# A nanobody against a helix-turn-helix regulator

A methionine, its flexible, greasy side chain projecting from a helix, is the landmark of this site on a helix-turn-helix transcriptional regulator from Sphingomonadales. The binder is a nanobody, numbered sequentially rather than by an antibody scheme. All structures here are predicted, and the verdicts on binding come from scoring their interfaces, not from measurement.

Target sequence: MRNGTYAPATLTHREIEILAMIANGLSAKEAAQSIGIAPRTVERHVENVRMKMRARNRVHMVTCAVGQGMLTVEPAGHAIAIEQMQQELDFH

Starting nanobody: QVQLQESGGGLVQAGGSLRLSCAASGSISSLNTMTWYRQAPGKQREWVATMINGGIPIYASSVEGRFTLSRDNAKNTVYLQMNSLKPEDTAVYYCNLRQGYKEYWGQGTQVTVSS

Co-folded model of the target and the binder:
Amino acid sequence: MRNGTYAPATLTHREIEILAMIANGLSAKEAAQSIGIAPRTVERHVENVRMKMRARNRVHMVTCAVGQGMLTVEPAGHAIAIEQMQQELDFH
Amino acid sequence: QVQLQESGGGLVQAGGSLRLSCAASGSISSLNTMTWYRQAPGKQREWVATMINGGIPIYASSVEGRFTLSRDNAKNTVYLQMNSLKPEDTAVYYCNLRQGYKEYWGQGTQVTVSS
Repeated sequence: MRNGTYAPATLTHREIEILAMIANGLSAKEAAQSIGIAPRTVERHVENVRMKMRARNRVHMVTCAVGQGMLTVEPAGHAIAIEQMQQELDFH
Repeated sequence: QVQLQESGGGLVQAGGSLRLSCAASGSISSLNTMTWYRQAPGKQREWVATMINGGIPIYASSVEGRFTLSRDNAKNTVYLQMNSLKPEDTAVYYCNLRQGYKEYWGQGTQVTVSS
């Protein structure tokens, strides 16, 4: 993308969950336990988010997410995630 | 084993407010997610908001700024405060809990927003 247009990368619901947890200081193991998946799967999602954000590392990934409006930081230092959600989830 | 009970649904005029509750009982881990989904007749289920570990909220963009998650520290209960309600918010709202490799569902509570 050019001229100030960011990549149209839409994070999946799972990626937003993991981004929110990482931004709030959870480890991959804690994130895995919180949503019931394997730690290796969490690591895969983090890498996908990093690539979608074009971030150099996890710290830069969080900064990019704030800049793109995917995270809002509250005064207490907690992050709130906003999913640009038009993906339908099948909970069956 | 975990049981979930939703409450707080009802009929409200557009622009109005409702507060939904999801009370969890049983063996609850401190590492969990509690999620609200909704399903309107004839539509697929839509994710609304998730409370991670009782303190980290995530919102769908369609409800951001209008809906707020909160938790009662003394209870395993998550609340969804729904303000500025629109007819398109009409749905059955379901509470979901995930912890470890287990997933639990409530029975749902009806929210109807009249114009």

At the outset, the binder's CDR2 covers that methionine, Met21, and nearby Ala20, and pairs backbone to backbone with the target's Ala81 and Glu83. CDR1 and CDR3 meet the target's Gln33 to Ile37, where a helix gives way to a loop.

## 1. p.Pro57Leu

Relative to the starting design, p.Pro57Leu in CDR2 makes the nanobody a far better predicted binder. Leucine keeps proline's backbone hydrogen bond with the target's Ala81 but loses its contact with Ile80, and hydrogen bonds to the target's Ser34 and Met85 disappear elsewhere. These contacts do not explain the gain, though removing proline's ring may relax the backbone. Leu57 is carried forward.

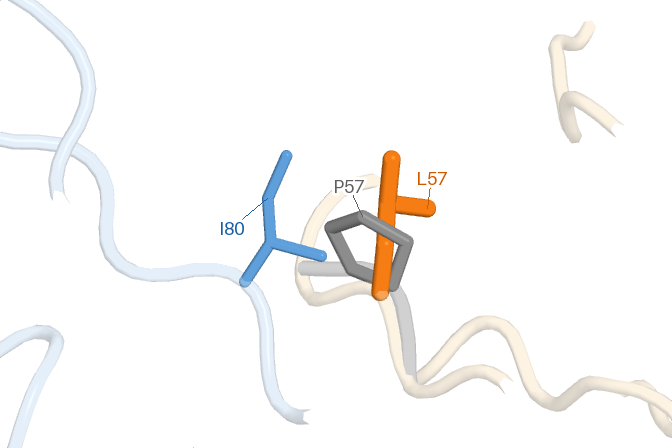
p.Pro57Leu beside the target's Ile80, with the old side chain gray, the new one orange and target residues blue. Only one of the repeated predictions is pictured each time, with dashes for its possible hydrogen bonds; a bond that most other predictions lack is treated as absent in the text.

## 2. p.Ile56Phe

From what the model says, p.Ile56Phe in CDR2 likely diminishes binding greatly. Isoleucine nestles against the target's Ala20, Met21, Asn24 and Leu26, whereas the phenylalanine variant cannot be placed reliably. Both side chains are hydrophobic, so this patch probably selects for shape. Ile56 stays.

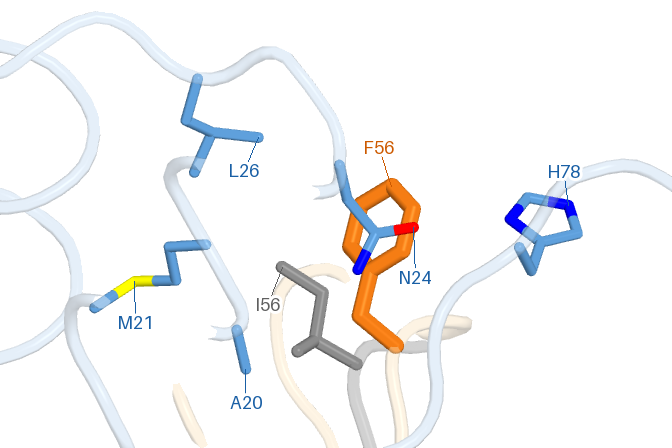
p.Ile56Phe with the target's Ala20, Met21, Asn24 and Leu26.

## 3. p.Leu31Ile, p.Ile58Val and p.Arg98Met

If the binder takes on p.Leu31Ile, p.Ile58Val and p.Arg98Met, its engagement with the target will likely be enhanced. In CDR1, Ile31 rests on the target's Gln33, which leucine only grazed. The smaller Val58 in CDR2 keeps the target's Ile16 and Ala81 but releases Glu17 and Ala20. In CDR3, Met98 replaces a positive charge near the target's Arg14 with contacts to Ile35 and Gly36.

Elsewhere, the binder's Thr33 gains contact with the target's Ile35, while its Trp47 and Thr50 form hydrogen bonds to His13 and Glu17, respectively. This variant cannot apportion the credit, and all three mutations are carried forward.

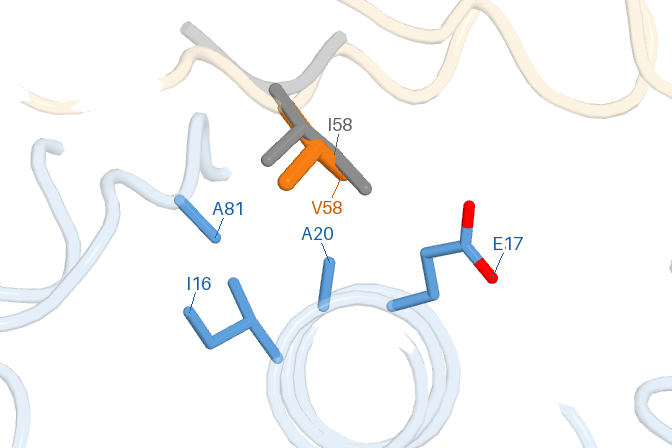
p.Ile58Val with the target's Ile16, Glu17, Ala20 and Ala81.

## 4. p.Leu57Ala, p.Tyr59Ala and p.Tyr101Asp

With p.Leu57Ala, p.Tyr59Ala and p.Tyr101Asp, predicted engagement wanes sharply, and no dependable complex emerges. In the best design so far, Leu57 and Tyr59 of CDR2 both touch the target's Ile80, while Tyr101 of CDR3 covers Gly36 and Ile37 and hydrogen bonds to the Ile37 backbone. Stripping nonpolar surface from both regions is a plausible cause. The variant is dropped.

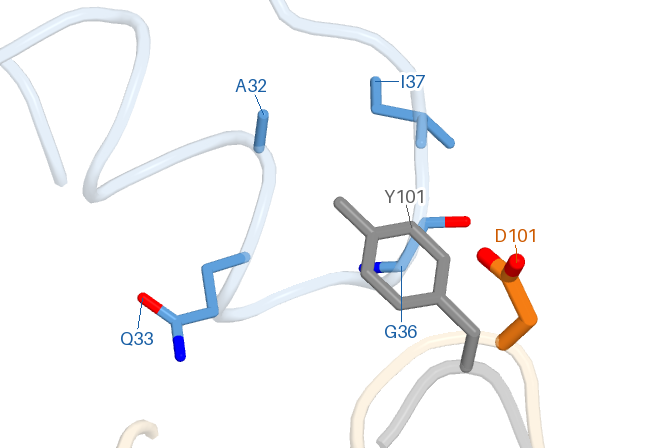
p.Tyr101Asp, laid onto the earlier design's pose, with the target's Gln33, Gly36 and Ile37.

## 5. p.Val58Ile, p.Met98Arg and p.Gly100Asp

Against the best design so far, p.Val58Ile, p.Met98Arg and p.Gly100Asp give a roughly equivalent predicted binder. Ile58 trades the target's Ile16 for Glu17 and Ala20, Arg98 returns to the vicinity of its Arg14, and CDR3 position 100 has no lasting contact either way. The contacts that the binder's Thr33, Trp47 and Thr50 gained in variant 3 vanish. They may be dispensable, or the mutations may offset one another. None is adopted.

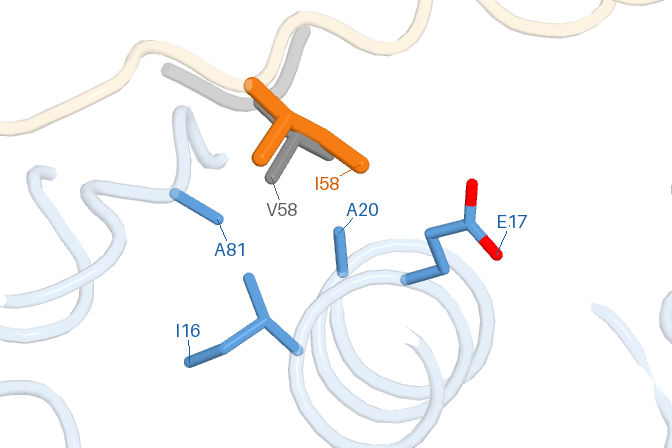
p.Val58Ile with the target's Ile16, Glu17, Ala20 and Ala81.

## 6. p.Ile56Met, p.Tyr59Gln and p.Tyr101Trp

The model suggests that p.Ile56Met, p.Tyr59Gln and p.Tyr101Trp together weaken binding severely, leaving the docking uncertain. Methionine lacks the branched shape that Ile56 presents to the target's Met21 patch, glutamine removes the ring beside its Ile80, and tryptophan enlarges the one over its Ile37. Any of these could be responsible, and none is kept.

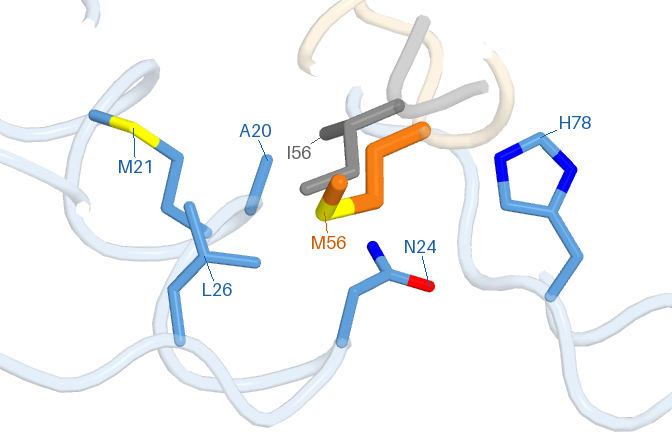
p.Ile56Met with the target's Ala20, Met21, Asn24 and Leu26.

## 7. p.Ile31Asn, p.Thr50Leu and p.Ile52Asn

Should the binder acquire p.Ile31Asn, p.Thr50Leu and p.Ile52Asn, its engagement will likely be badly impaired. No trustworthy arrangement is found. Polar amides replace Ile31, against the target's Gln33, and CDR2's Ile52, against its Glu17 and Met21. Leu50, conversely, lacks the hydroxyl that threonine offered Glu17. Swapping polar and nonpolar character probably mismatches these surfaces, and the variant is set aside.

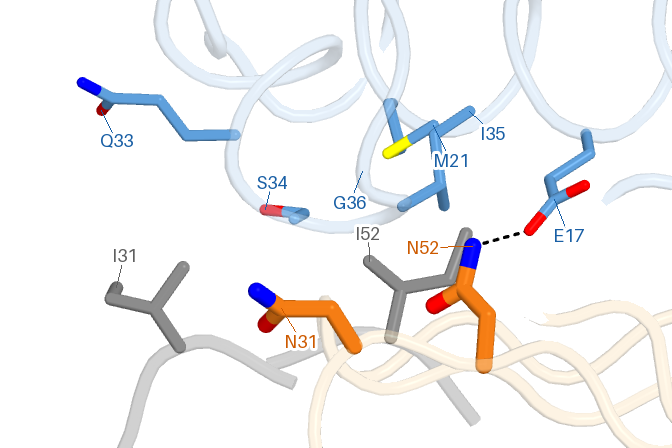
p.Ile52Asn and p.Ile31Asn with the target's Glu17, Met21, Gln33 and Ser34.

## 8. p.Leu57Arg, p.Tyr59Phe and p.Tyr101Gly

In the variant carrying p.Leu57Arg, p.Tyr59Phe and p.Tyr101Gly, modelled engagement declines. Arg57 keeps leucine's contacts and adds a salt bridge to the target's Glu74, and Phe59 preserves those of tyrosine. Gly101, however, loses hold of the target's Gly36 and Ile37. That makes the missing Tyr101 the leading suspect, though it is not tested alone. The best design so far stands.

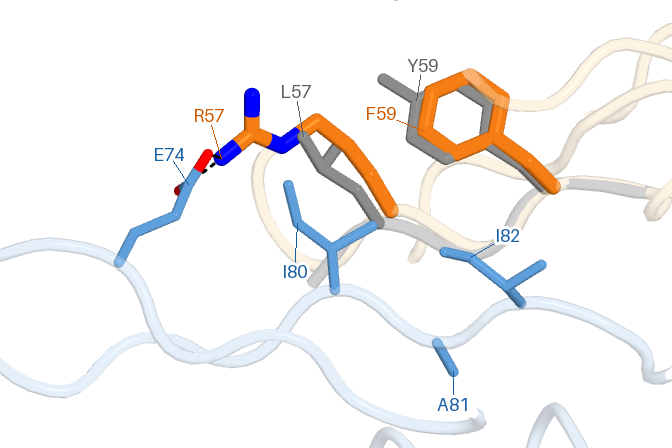
p.Tyr59Phe and p.Leu57Arg with the target's Glu74, Ile80, Ala81 and Ile82.

## 9. p.Ile31Lys, p.Leu57Ile and p.Met98Arg

Compared with the best design so far, p.Ile31Lys, p.Leu57Ile and p.Met98Arg yield a much poorer predicted binder. Lys31 only brushes the target's Gln33, Ile57 keeps the backbone bond to Ala81 but loses Ile80, and Arg98 again lies near Arg14. The binder's Thr50 and Tyr101 also lose their hydrogen bonds. Since Arg98 is tolerated in variant 5, suspicion falls more on positions 31 and 57. Nothing is retained.

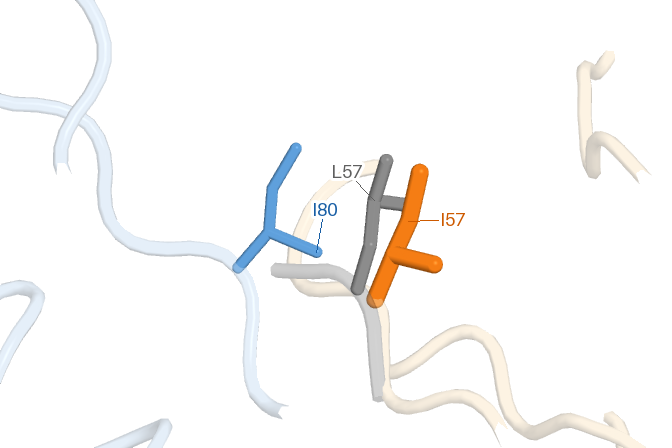
p.Leu57Ile beside the target's Ile80.

## 10. p.Ile31Leu

According to the model, p.Ile31Leu likely diminishes binding. Both isomers lie against the target's Gln33, so the contacts offer no explanation, although isoleucine's branching close to the backbone may seat CDR1 better. This lone reversion suggests that Ile31 supplies at least part of the gain in variant 3, and it stays.

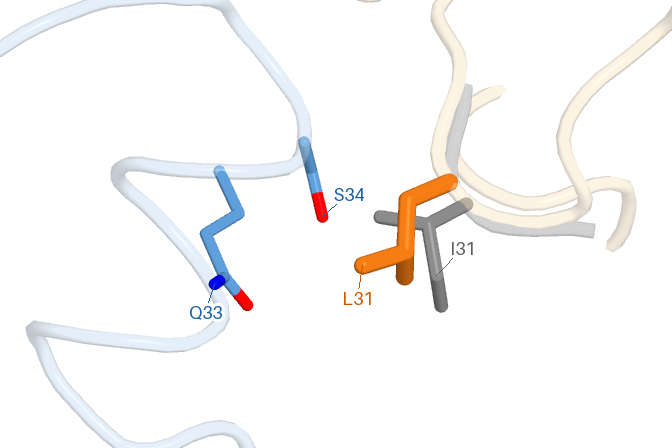
p.Ile31Leu with the target's Gln33 and Ser34.

## 11. p.Ile31Lys, p.Lys102Gly and p.Glu103Gln

If the binder takes on p.Ile31Lys, p.Lys102Gly and p.Glu103Gln, its engagement will likely suffer greatly. The model cannot settle on a complex. Of the replaced residues, only Ile31 holds a steady contact, with the target's Gln33, so lysine there is again suspect. The two CDR3 mutations could still act through loop shape. The variant is discarded.

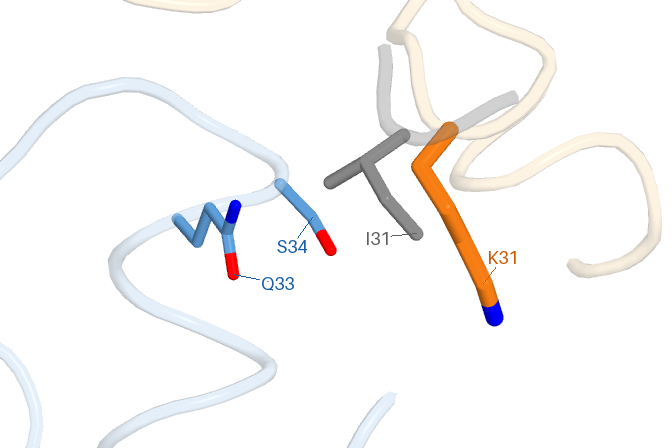
p.Ile31Lys, laid onto the earlier design's pose, with the target's Gln33 and Ser34.

## 12. p.Ile52Leu, p.Leu57Arg and p.Tyr59Trp

With p.Ile52Leu, p.Leu57Arg and p.Tyr59Trp, computed engagement falls steeply. Leu52 still meets the target's Glu17 and Met21. Arg57 bridges to its Glu74, but the backbone bond moves from Ala81 to Ile82. Trp59 merely leans on Glu83, without tyrosine's backbone bonds, and neither residue touches Ile80.

The binder's Thr33, Asn53 and Ser61 also lose their respective contacts with the target's Ile35, Ser34 and Met85. The backbone pairing seems to have slipped, and the salt bridge does not compensate. These mutations are left behind.

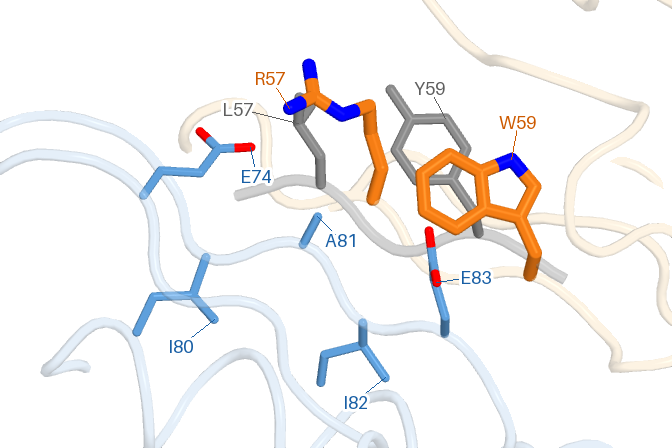
p.Tyr59Trp and p.Leu57Arg with the target's Glu74 and Ile80 through Glu83.

## 13. p.Ile52Pro, p.Gly55Lys and p.Tyr59Leu

Relative to the best design so far, p.Ile52Pro, p.Gly55Lys and p.Tyr59Leu make a far poorer predicted binder, with no reliable placement. Proline replaces the isoleucine touching the target's Met21, and leucine replaces the ring beside its Ile80. Gly55 has no steady contact to lose. Proline may also distort CDR2, but the effects cannot be separated, and none of the three is kept.

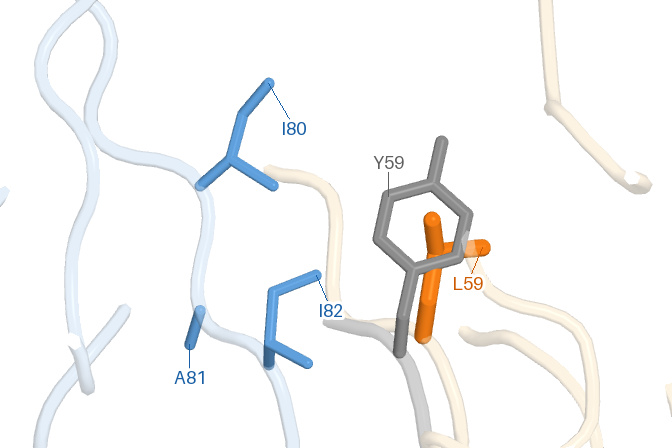
p.Tyr59Leu with the target's Ile80, Ala81 and Ile82.

## 14. p.Thr50Tyr, p.Tyr59Leu and p.Tyr101Ile

From what the model says, p.Thr50Tyr, p.Tyr59Leu and p.Tyr101Ile likely reduce binding drastically. The binder's position becomes uncertain. A bulky ring replaces the small threonine facing the target's Glu17, while aliphatic side chains replace the tyrosines at its Ile80 and Ile37. Crowding at the first site and poorer coverage at the others are both plausible. The variant is dropped.

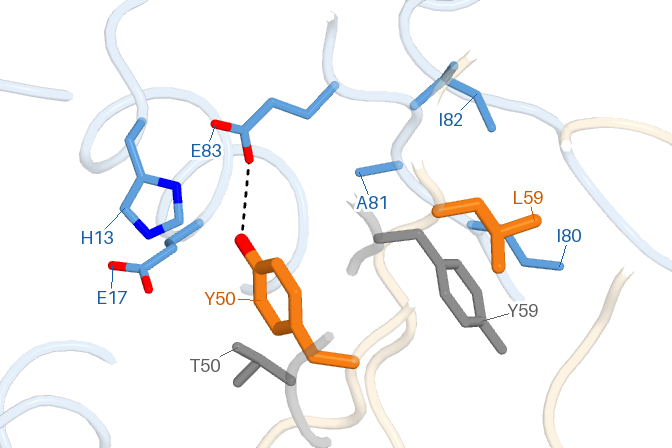
p.Tyr59Leu and p.Thr50Tyr with the target's His13, Glu17 and Ile80 through Glu83.

## 15. p.Asn32Asp, p.Thr33Glu and p.Thr50Asp

If p.Asn32Asp, p.Thr33Glu and p.Thr50Asp enter the binder, engagement will likely be severely impaired. No convincing complex forms. In CDR1, Asn32 only skims the target's Ser34, but Thr33 hydrogen bonds to that residue's backbone and touches Ile35. Thr50 bonds to the target's Glu17, which would probably repel acidic newcomers. The best design so far is unchanged.

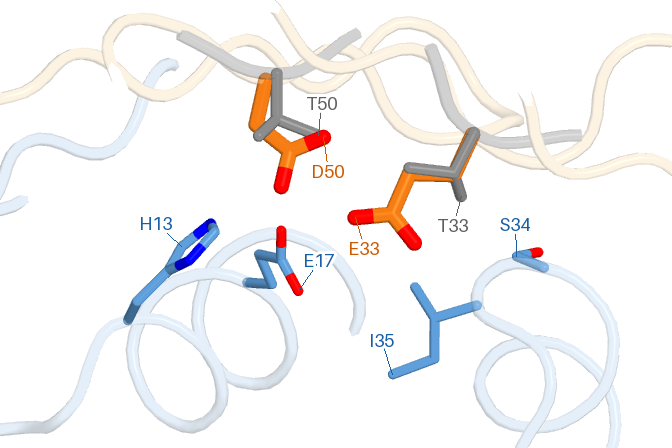
p.Thr33Glu and p.Thr50Asp, laid onto the earlier design's pose, with the target's His13, Glu17, Ser34 and Ile35.

## 16. p.Tyr59His

Engagement by the p.Tyr59His variant is predicted to wane. Histidine preserves the backbone hydrogen bonds with the target's Ala81 and Glu83 but loses the contact with Ile80. With only one mutation in play, this suggests that the side chain contributes beyond backbone pairing, and that a smaller, more polar ring suits Ile80 less well. Tyr59 stays.

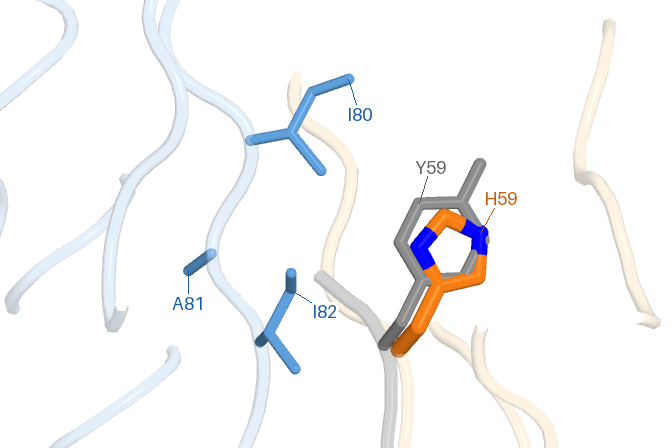
p.Tyr59His with the target's Ile80, Ala81 and Ile82.

## 17. p.Asn32Gln, p.Thr33Trp and p.Leu57Tyr

Set against the best design so far, p.Asn32Gln, p.Thr33Trp and p.Leu57Tyr produce a much weaker predicted binder that cannot be docked with confidence. Glutamine lengthens a marginal residue, but tryptophan needs far more room than Thr33 occupies beside the target's Ser34 and Ile35. Tyrosine likewise adds bulk at its Ile80. Crowding is a reasonable guess, and none is adopted.

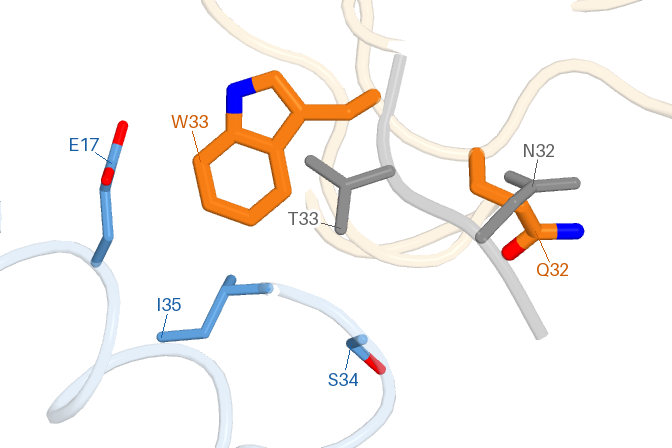
p.Thr33Trp and p.Asn32Gln with the target's Glu17, Ser34 and Ile35.

## 18. p.Thr33Tyr, p.Gly55Lys and p.Tyr101Phe

The model indicates that p.Thr33Tyr, p.Gly55Lys and p.Tyr101Phe likely cut binding sharply, and it finds no secure pose. Another large ring replaces Thr33 at the target's Ser34 and Ile35. Lysine adds charge at a position without steady contacts, and phenylalanine removes the hydroxyl from the ring over the target's Ile37. Position 33 may need to be small, although no variant isolates it. This set is dropped.

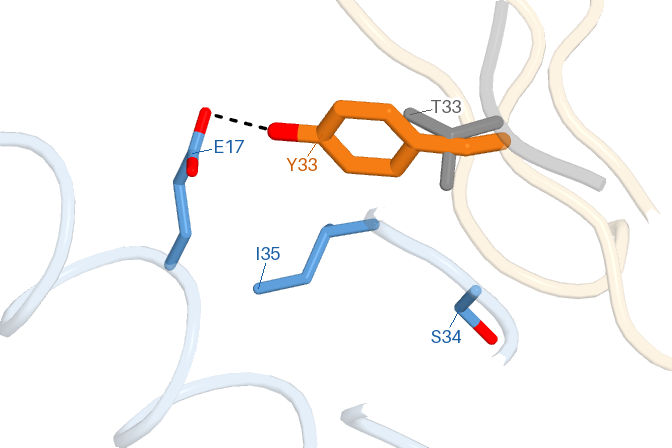
p.Thr33Tyr with the target's Glu17, Ser34 and Ile35.

## 19. p.Met34Trp, p.Gly55Val and p.Gly100Asn

If the binder takes on p.Met34Trp, p.Gly55Val and p.Gly100Asn, one in each CDR, its engagement will likely be enhanced. None of these positions touches the target steadily before or after, so direct contacts cannot explain the gain. Replacing two glycines may stiffen the loops, and tryptophan may alter the support beneath CDR1. All three are carried forward.

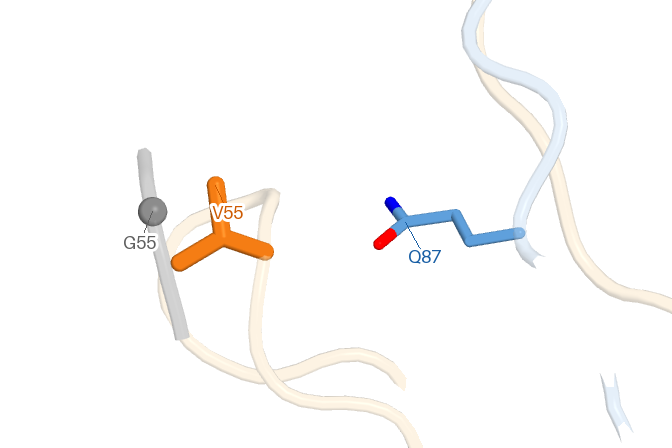
p.Gly55Val with the target's Gln87.

## The final design

Variant 19 is the best overall, with far better predicted binding than the start and a moderately confident interface. It carries p.Leu31Ile, p.Met34Trp, p.Gly55Val, p.Pro57Leu, p.Ile58Val, p.Arg98Met and p.Gly100Asn.

Final nanobody: QVQLQESGGGLVQAGGSLRLSCAASGSISSINTWTWYRQAPGKQREWVATMINGVILVYASSVEGRFTLSRDNAKNTVYLQMNSLKPEDTAVYYCNLMQNYKEYWGQGTQVTVSS

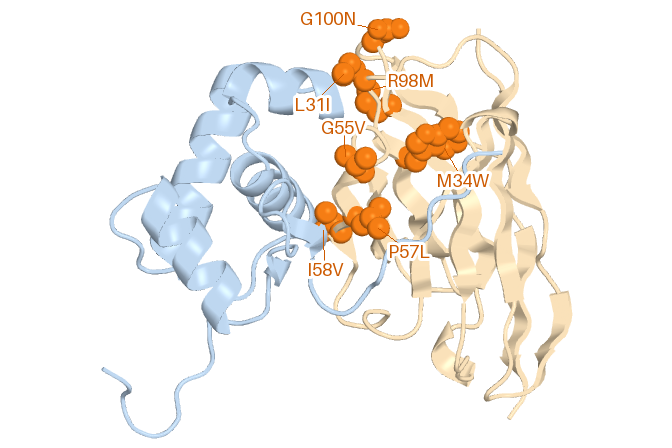
The whole final complex, with the target pale blue, the binder pale orange and side chains that differ from the start as orange spheres.

## What this target wants

The predictions favor compact, branched hydrophobic side chains on the target's helices: binder Ile56 against Ala20, Met21, Asn24 and Leu26, Ile52 against Glu17 and Met21, and valine or isoleucine at position 58. Around the target's Gln33 to Ile37, they favor binder Ile31, a small Thr33 and the ring of Tyr101. Met98 fits there too, without being shown to be essential. Hydrogen bonds from the binder's Trp47, Thr50 and Asn53 to the target's His13, Glu17 and Ser34 complete the interface.

Single mutations also favor leucine over proline at binder position 57 and tyrosine over histidine at 59. Their contacts with the target's Ile80 to Glu83 are no longer steady in the final model, so that pairing is less certain.

The predictions argue against phenylalanine at binder position 56 and leucine at 31. More tentatively, because the evidence comes from combined mutations, they disfavor bulk or negative charge at 33 and 50, polar residues at 31 and 52, and the loss of Tyr101.